# Designing a minibinder for a SnoaL-like domain protein

A proline that follows two glycines in a loop is the landmark of this site on the target, a SnoaL-like domain protein from Caballeronia. The site also takes in aromatic-rich strands and part of a helix.

Target sequence: MNIQRSQKTLASLIAAVILSAAHLPAHAAATHEFTDKDRQEVKDVFLRQAAAATAHDIVAFEGVFASAPAGQPDPVVLVARPYRFWGKPALIAHFKETFKGVWKFNPNVDSIKIIPLTADVAQLYAETQITGGPLDVPSKAAPYLVYEVAVRTAEGWRIAAIVPLAAQAQ

Starting binder: SEEERERLAALKERAEEMVEKADYLSEEGIAEARSLEAQIEAAQNAGDLETTFELLFDLWSVKFMGN

Structure prediction before any mutation:
Amino acid sequence: MNIQRSQKTLASLIAAVILSAAHLPAHAAATHEFTDKDRQEVKDVFLRQAAAATAHDIVAFEGVFASAPAGQPDPVVLVARPYRFWGKPALIAHFKETFKGVWKFNPNVDSIKIIPLTADVAQLYAETQITGGPLDVPSKAAPYLVYEVAVRTAEGWRIAAIVPLAAQAQ
Amino acid sequence: SEEERERLAALKERAEEMVEKADYLSEEGIAEARSLEAQIEAAQNAGDLETTFELLFDLWSVKFMGN
Repeated sequence: MNIQRSQKTLASLIAAVILSAAHLPAHAAATHEFTDKDRQEVKDVFLRQAAAATAHDIVAFEGVFASAPAGQPDPVVLVARPYRFWGKPALIAHFKETFKGVWKFNPNVDSIKIIPLTADVAQLYAETQITGGPLDVPSKAAPYLVYEVAVRTAEGWRIAAIVPLAAQAQ
Repeated sequence: SEEERERLAALKERAEEMVEKADYLSEEGIAEARSLEAQIEAAQNAGDLETTFELLFDLWSVKFMGN
């Protein structure tokens, strides 16, 4: 009985199956690069956030934030020195009240830094002038160091986190 | 003046129209807001309108500007 020839044939079939399966991960990995187009889209969603906030357009403003994936927690968070919001509904409820006063969110476009962590997650930094106050008194503008996290969703890049830090007066 | 007092009342009313529950404020944020409220009352009682305006803006800023 020639066992050695049968073993070589079986080994060749197993090797072919293993090699075929090995190609699947490479194809999946090619779809998850962070590109220059992604960088521009992250910048664009941030600028839409700024424009919507300055226009007091609550519908457009809500649209820049990520939605909770089905069966997963709401990813949206805002943390500032004296307050924090857990989830998009709380954040939007707060900004509905904020937009009853003066509010402008004016980033310095030249200060924008975008640093990808993965193909689907990016950090953003922007130096931003925030103007605020009640309607019937002179408003005040103040410089902020704004840190954000953007995430890729089925609908495009969306904002998941905001940390606005008041800069010290010079 | 009477115009300045009307502005002050409007500013105070708008600051008080914030979310009824301020659960979004941290413990430090709550303490700061309460300290500002006490200072506002003292400045109003002293008739110091300029200080009262600045403190009301600072309270508004804690609640809305994150500062």

The binder has three helices and 67 residues, so residues numbered 80 or above are always the target's. All structures and outcomes here are computed predictions, untested by experiment. Each candidate is made from the parent, the best design so far, and its changes carry forward only if it improves on that parent.

## The target's Pro134 loop and Tyr83 strand

Problem: Would A10K+F57Y be a stronger or a weaker candidate for binding?

Solution: Stronger, by prediction, and it becomes the parent. In helix 3, Phe57 lay against Gly132, Gly133, Pro134 and Lys140; Tyr57 keeps only Lys140. Position 10 has no lasting contact either way. A hydroxyl may suit the lysine's polar surroundings, but neither change is tested alone.

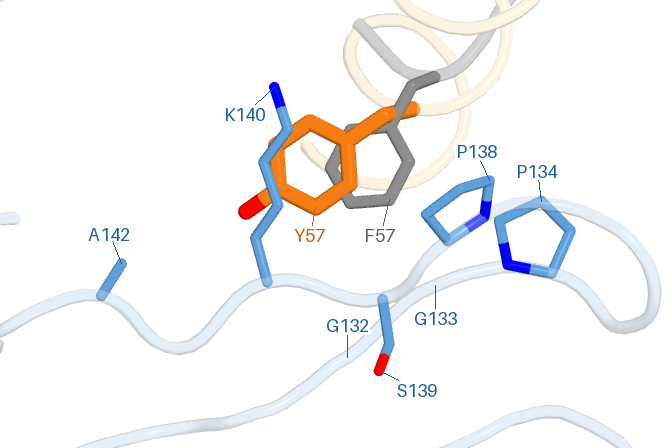
F57Y, with the old side chain gray, the new one orange, and target residues including Pro134 and Lys140 blue. Throughout, dashed lines are the polar contacts of just the one model drawn; the description keeps to bonds found in a majority of the models.

Problem: Would Y24N+Y57L be preferred over the parent for engaging the target?

Solution: No, the parent is predicted to bind far better. In the binder's first loop, Asn24 retains Phe85 and the hydrogen bonds to Arg84 but gives up Tyr83 and His94. Leu57 trades Lys140 for Pro134 and Val137. Losing two aromatic surfaces plausibly costs packing.

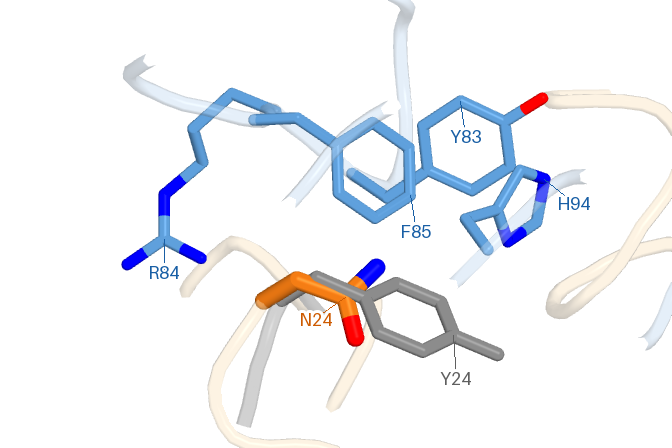
Y24N beside target Tyr83, Arg84, Phe85 and His94.

Problem: Can you tell whether F53E damages the interface?

Solution: It likely benefits predicted binding, and the change is kept. Phe53 in helix 3 touched Val137 and Pro138; Glu53 touches only Pro138. Binder Trp60 gains Thr98 and Trp103, and Met18 gains Pro134, so the binder may settle better without that ring.

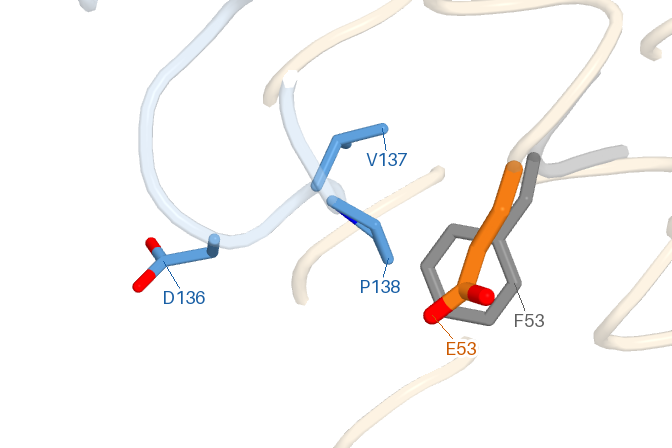
F53E near target Asp136, Val137 and Pro138.

Problem: Classify R14N+W60T as affinity-enhancing, affinity-reducing or neutral.

Solution: Strongly affinity-reducing in the prediction, with no reliable placement of the binder. Arg14 in helix 1 had bonded to Leu135's backbone and paired with Asp136, while Trp60 in helix 3 spanned Thr98, Trp103 and Gly132 through Pro134. The shorter replacements probably cannot reach these partners.

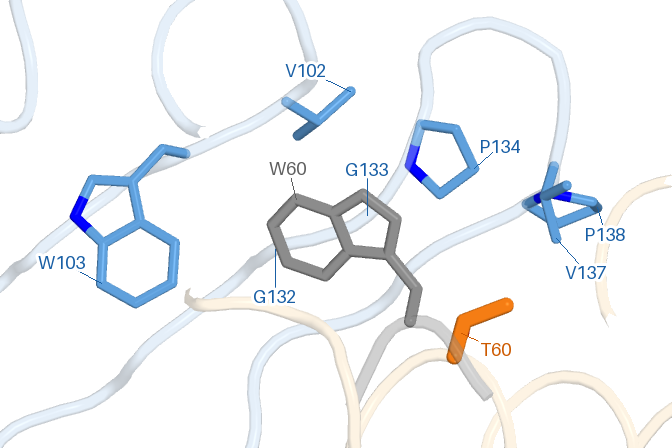
W60T with target Trp103, Gly132, Gly133 and Pro134.

Problem: Would W60F+F64W bind less well than the parent?

Solution: Yes, much less well, as modelled. The binder shifts: Phe60 touches just Pro134 and Val137, while Trp64 leaves His94 and Glu97 for the patch Trp60 occupied. Refilling that patch from one helical turn away apparently does not compensate.

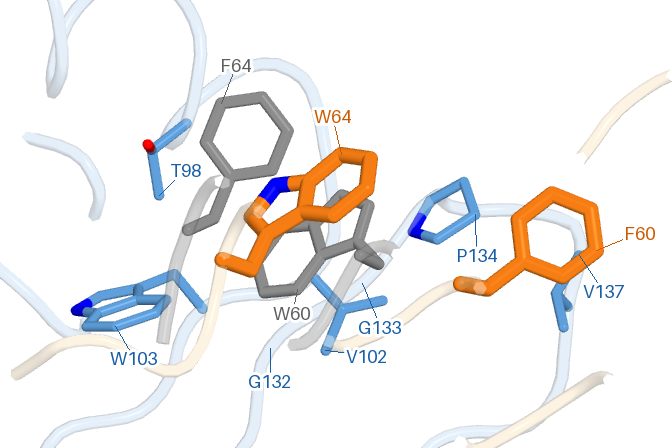
W60F+F64W among target Thr98, Trp103 and Pro134.

## The target's Arg81 and the binder's helices

Problem: What is the net effect of E32F on binding?

Solution: A large predicted loss. Glu32 in helix 2 formed a salt bridge with Arg81, whereas Phe32 finds no steady partner. This lone change suggests that the charge pair matters.

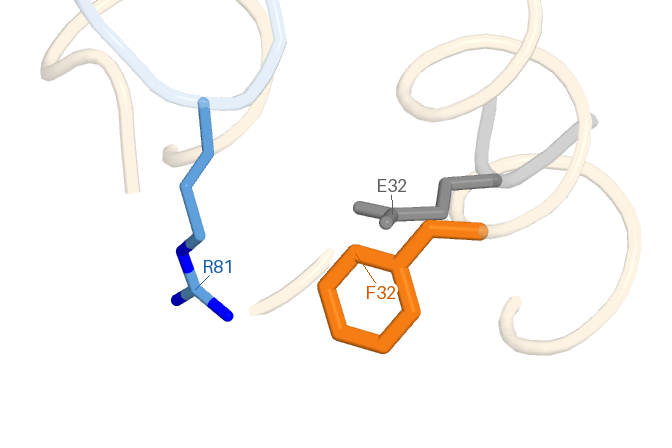
E32F beside target Arg81.

Problem: Would E28A+E32M+V62L make a stronger or a weaker candidate?

Solution: Far weaker, the prediction suggests. Met32 rests against Arg81 but cannot pair with its charge. Position 28 still grazes Arg81 and position 62 still meets Pro82, making the missing salt bridge a plausible, though unisolated, cause.

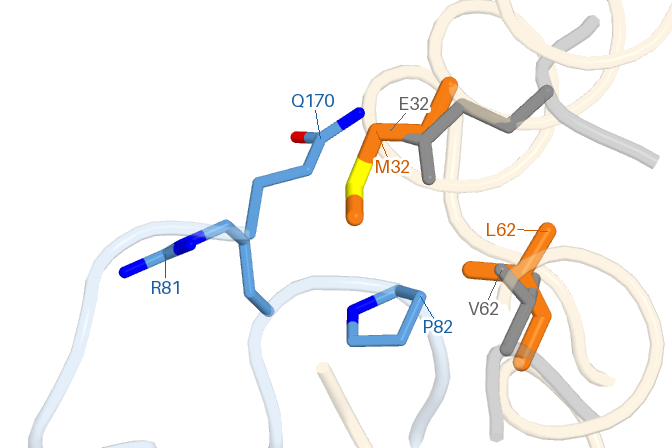
E32M+V62L near target Arg81, Pro82 and Gln170.

Problem: Would R14Q+L56W+Y57H be preferred over the parent?

Solution: No, the parent is expected to bind better. Gln14 lets go of Leu135 and Asp136, and Trp56 loses the leucine's contact with Val137. His57 exchanges Lys140 for a hydrogen bond to Gly132's backbone, which seems insufficient repayment.

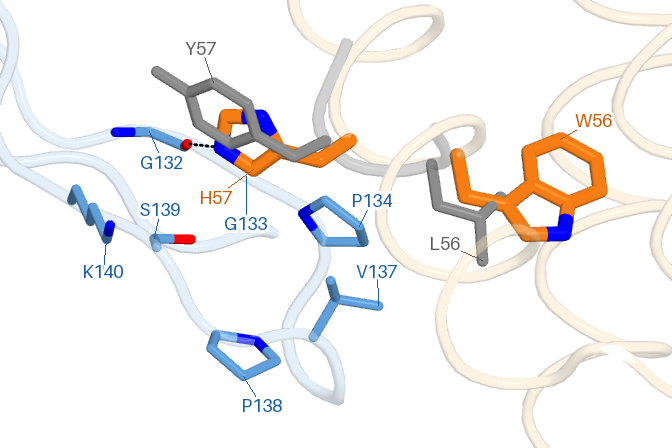
L56W+Y57H with target Gly132, Val137 and Lys140.

## The binder's tail and first loop

Problem: Does L11Q+M65L damage the interface?

Solution: Yes, predicted binding suffers greatly. In the tail, Leu65 keeps Trp103, Ile130 and its backbone bond to Tyr144, but stops packing against Gly132 and Tyr144. Branched leucine may fit less well than flexible methionine. However, Gln11 also bonds to Leu135 as binder Arg14 loses that bond, so the cause is uncertain.

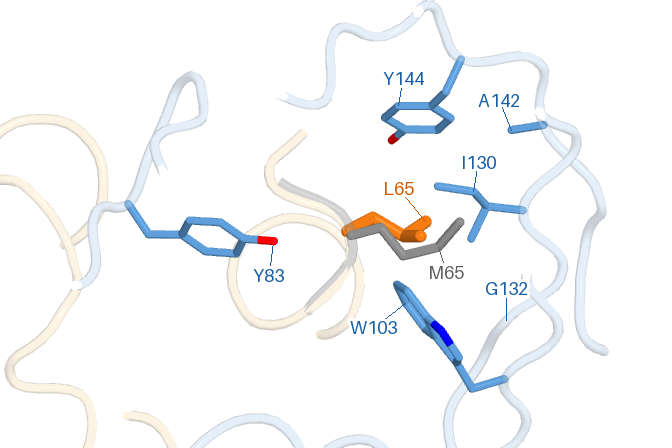
M65L among target Trp103, Ile130, Gly132 and Tyr144.

Problem: Is N67F affinity-enhancing, affinity-reducing or neutral?

Solution: Sharply affinity-reducing, as computed. The terminal residue keeps Ala166, loses Gln170 and gains a backbone bond to Arg81, while binder Trp60 parts from Trp103. A small polar side chain may suit this spot better than a bulky ring.

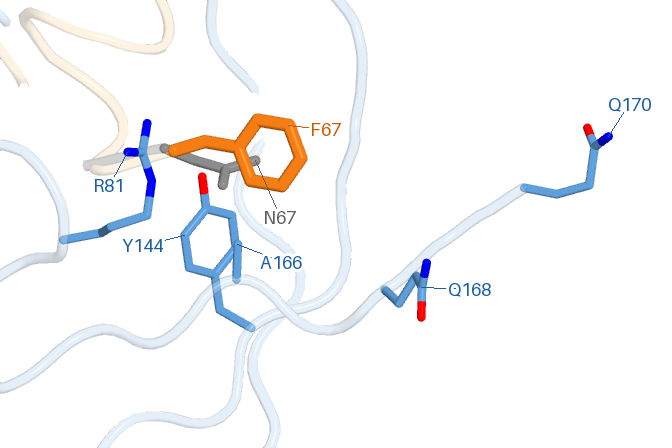
N67F near target Arg81, Ala166 and Gln170.

Problem: Would S26N bind less well than the parent?

Solution: No, about as well by prediction, so the parent stays. Both loop residues make the same backbone-to-backbone hydrogen bond with Pro82, and asparagine bonds to Arg81's backbone where serine had a second bond to Pro82. The exchange looks even.

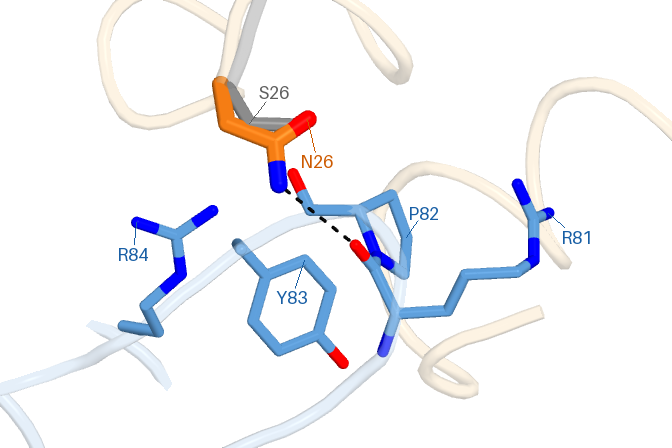
S26N beside target Arg81 and Pro82.

## Helix faces along the target's loops

Problem: What is the net effect on binding when the parent receives Y57E?

Solution: A predicted net loss. Tyr57 leaned on Lys140, but Glu57 holds no steady contact despite its complementary charge. Binder Arg14 also loses its bonds to Leu135 and Asp136. A ring seems more useful here than an acid.

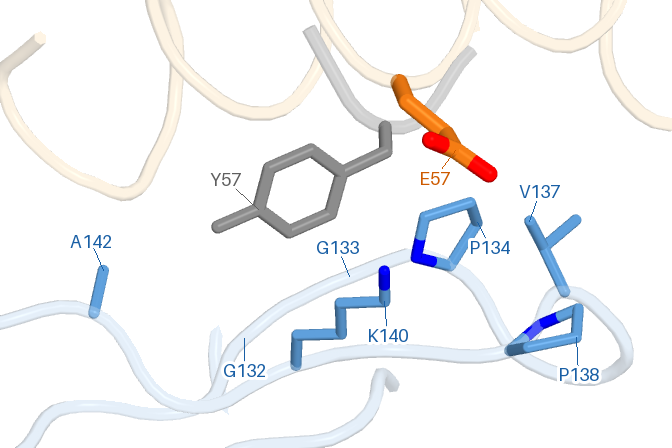
Y57E with target Gly133, Pro134 and Lys140.

Problem: Would E32K+E53K+K63Y be a stronger or a weaker candidate?

Solution: Much weaker, as modelled. Lys32 forfeits the Arg81 salt bridge, Lys53 moves from Pro138 to Val137, and position 63 still only brushes Tyr83 and His94. Two added lysines in place of acids probably sit poorly on a surface bearing Arg81 and Lys140.

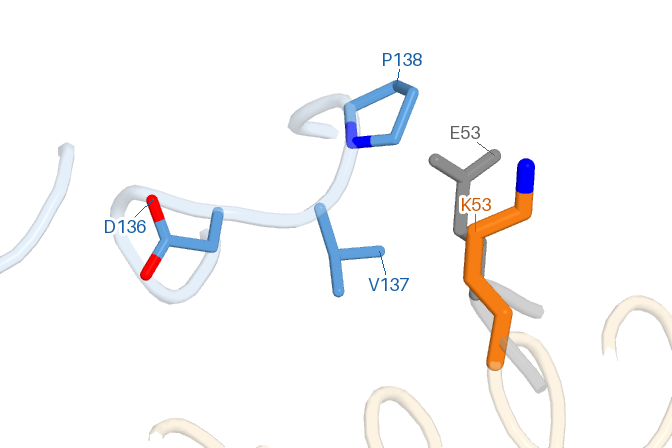
E53K near target Asp136, Val137 and Pro138.

Problem: Would M18H+L56I be preferred for engaging the target?

Solution: No, predicted binding heavily favors the parent. Met18 in helix 1 touched Pro134, and Leu56 in helix 3 touched Val137. Polar histidine or differently branched isoleucine might disturb this nonpolar packing, but the candidate cannot be placed reliably enough to tell.

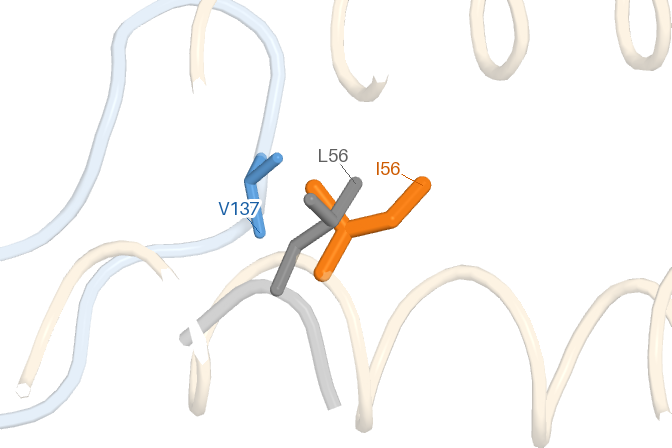
L56I beside target Val137, with the candidate laid onto the parent's pose.

Problem: Can you tell whether K21W+V62D damages the interface?

Solution: Yes, binding is expected to suffer badly. Trp21 removes a like-charge encounter with Lys100 and meets Glu97, while Asp62 forms a salt bridge with Arg81. Yet binder positions 62 and 25 both lose their packing against Pro82, which may outweigh those gains.

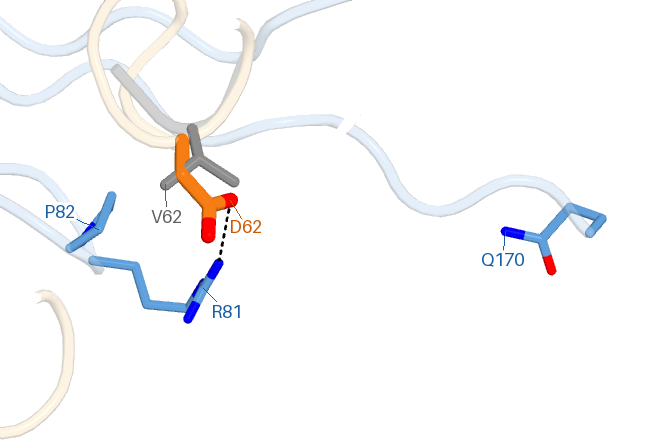
V62D near target Arg81, Pro82 and Gln170.

## The target's Tyr144 strand and the surrounding site

Problem: Classify Q44H+N45D+G66P as affinity-enhancing, affinity-reducing or neutral.

Solution: Affinity-enhancing in the prediction, and all three changes carry forward. Gly66 in the tail offered a backbone bond to Tyr83; Pro66 instead nestles against Ile130, Tyr144 and Pro164, and binder Asn67 gains hydrogen bonds to Arg81 and Tyr144. Proline may fill a nonpolar hollow and stiffen the tail. Positions 44 and 45 in helix 2 make no steady contact, but could contribute indirectly.

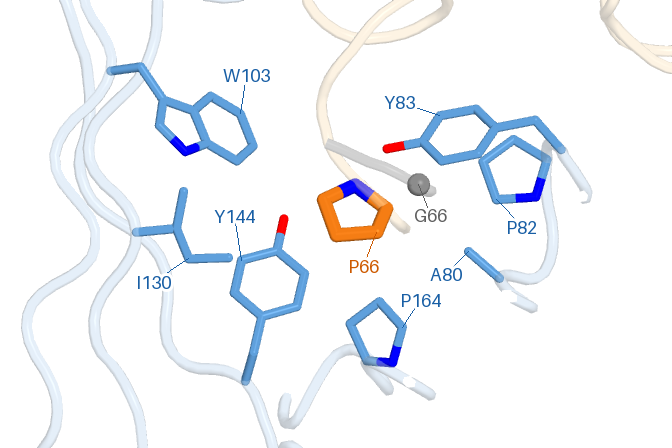
G66P among target Tyr83, Ile130, Tyr144 and Pro164.

Problem: Would E53A bind less well than the parent?

Solution: Yes, far less well, as computed. Glu53 only skims Val137 in this parent, whereas Ala53 packs against it, so the local contacts do not explain the loss. The acid may help through longer-range charge effects or the binder's seating.

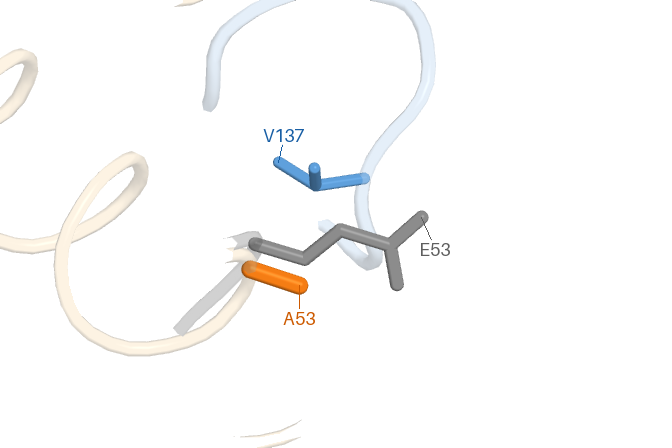
E53A beside target Val137.

Problem: What is the net effect of L25F+F64Y+N67F on binding?

Solution: A large predicted loss. Phe25 leaves Pro82 for Tyr83 and Phe85, while Tyr64 keeps the old ring's contacts. Phe67 loses hydrogen bonds to Arg81, Tyr144 and Gln170. N67F was harmful alone in an earlier parent, making it a reasonable suspect.

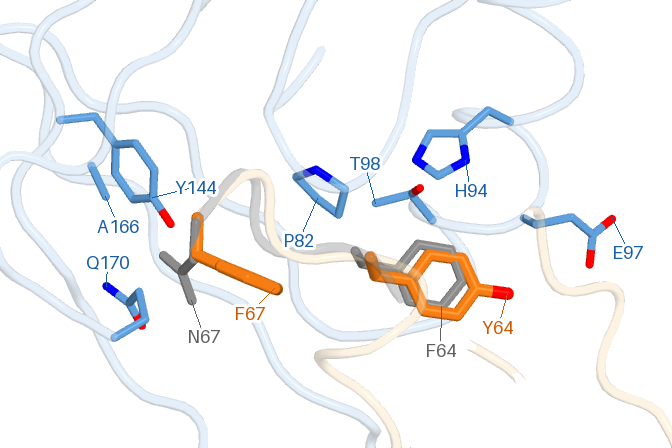
F64Y+N67F with target His94, Glu97, Tyr144 and Gln170.

Problem: Would M18Q be a stronger or a weaker candidate for binding?

Solution: Far weaker, by prediction. Met18 only grazes Pro134 here, and Gln18 has no steady contact. That small difference hardly explains the outcome, though binder Arg14 also loses its Leu135 bond and Leu25 leaves Pro82. Methionine may help hold helix 1 in position.

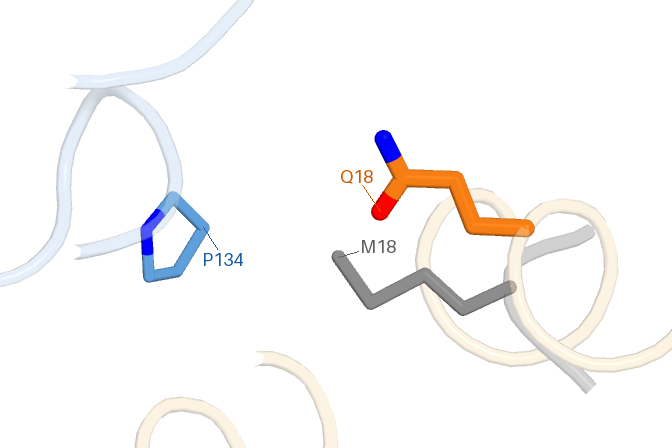
M18Q beside target Pro134.

## The whole interface

The best design is A10K+Q44H+N45D+F53E+F57Y+G66P. It has a confidently modelled interface and is predicted to bind far better than the start.

Final binder: SEEERERLAKLKERAEEMVEKADYLSEEGIAEARSLEAQIEAAHDAGDLETTEELLYDLWSVKFMPN

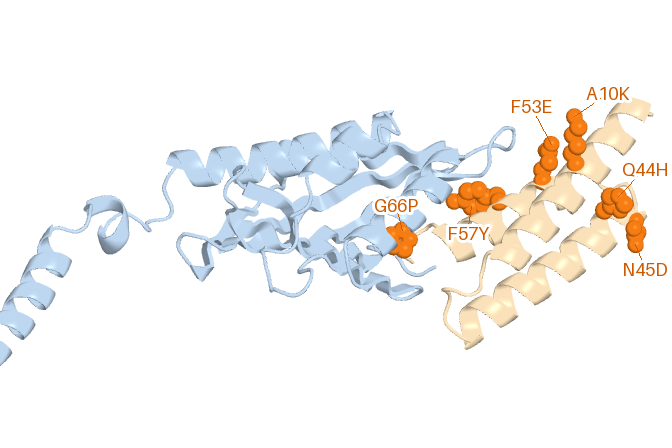
The final complex, with the target pale blue, the binder pale orange and side chains that differ from the start as orange spheres.

The predictions favor aromatic side chains across the interface: Trp60 over target Trp103 and Gly132 through Pro134, Tyr57 against Lys140, Tyr24 on Tyr83, Phe85 and His94, and Phe64 along the target's helix. In the tail, they favor nonpolar Met65 and Pro66 against Ile130 and Tyr144, followed by hydrogen-bonding Asn67. Arg14 reaches the target's Leu135 backbone. Many of these preferences rest on combined changes.

Single changes support acids at 32 and 53, methionine at 18, tyrosine over glutamate at 57 and asparagine at 67, while position 26 accepts serine or asparagine. The predictions disfavor breaking the Glu32 pairing with target Arg81, putting a polar residue at 18 or a phenylalanine at 67 and, less certainly, shrinking Trp60 or trading packing on target Pro82 for a new salt bridge.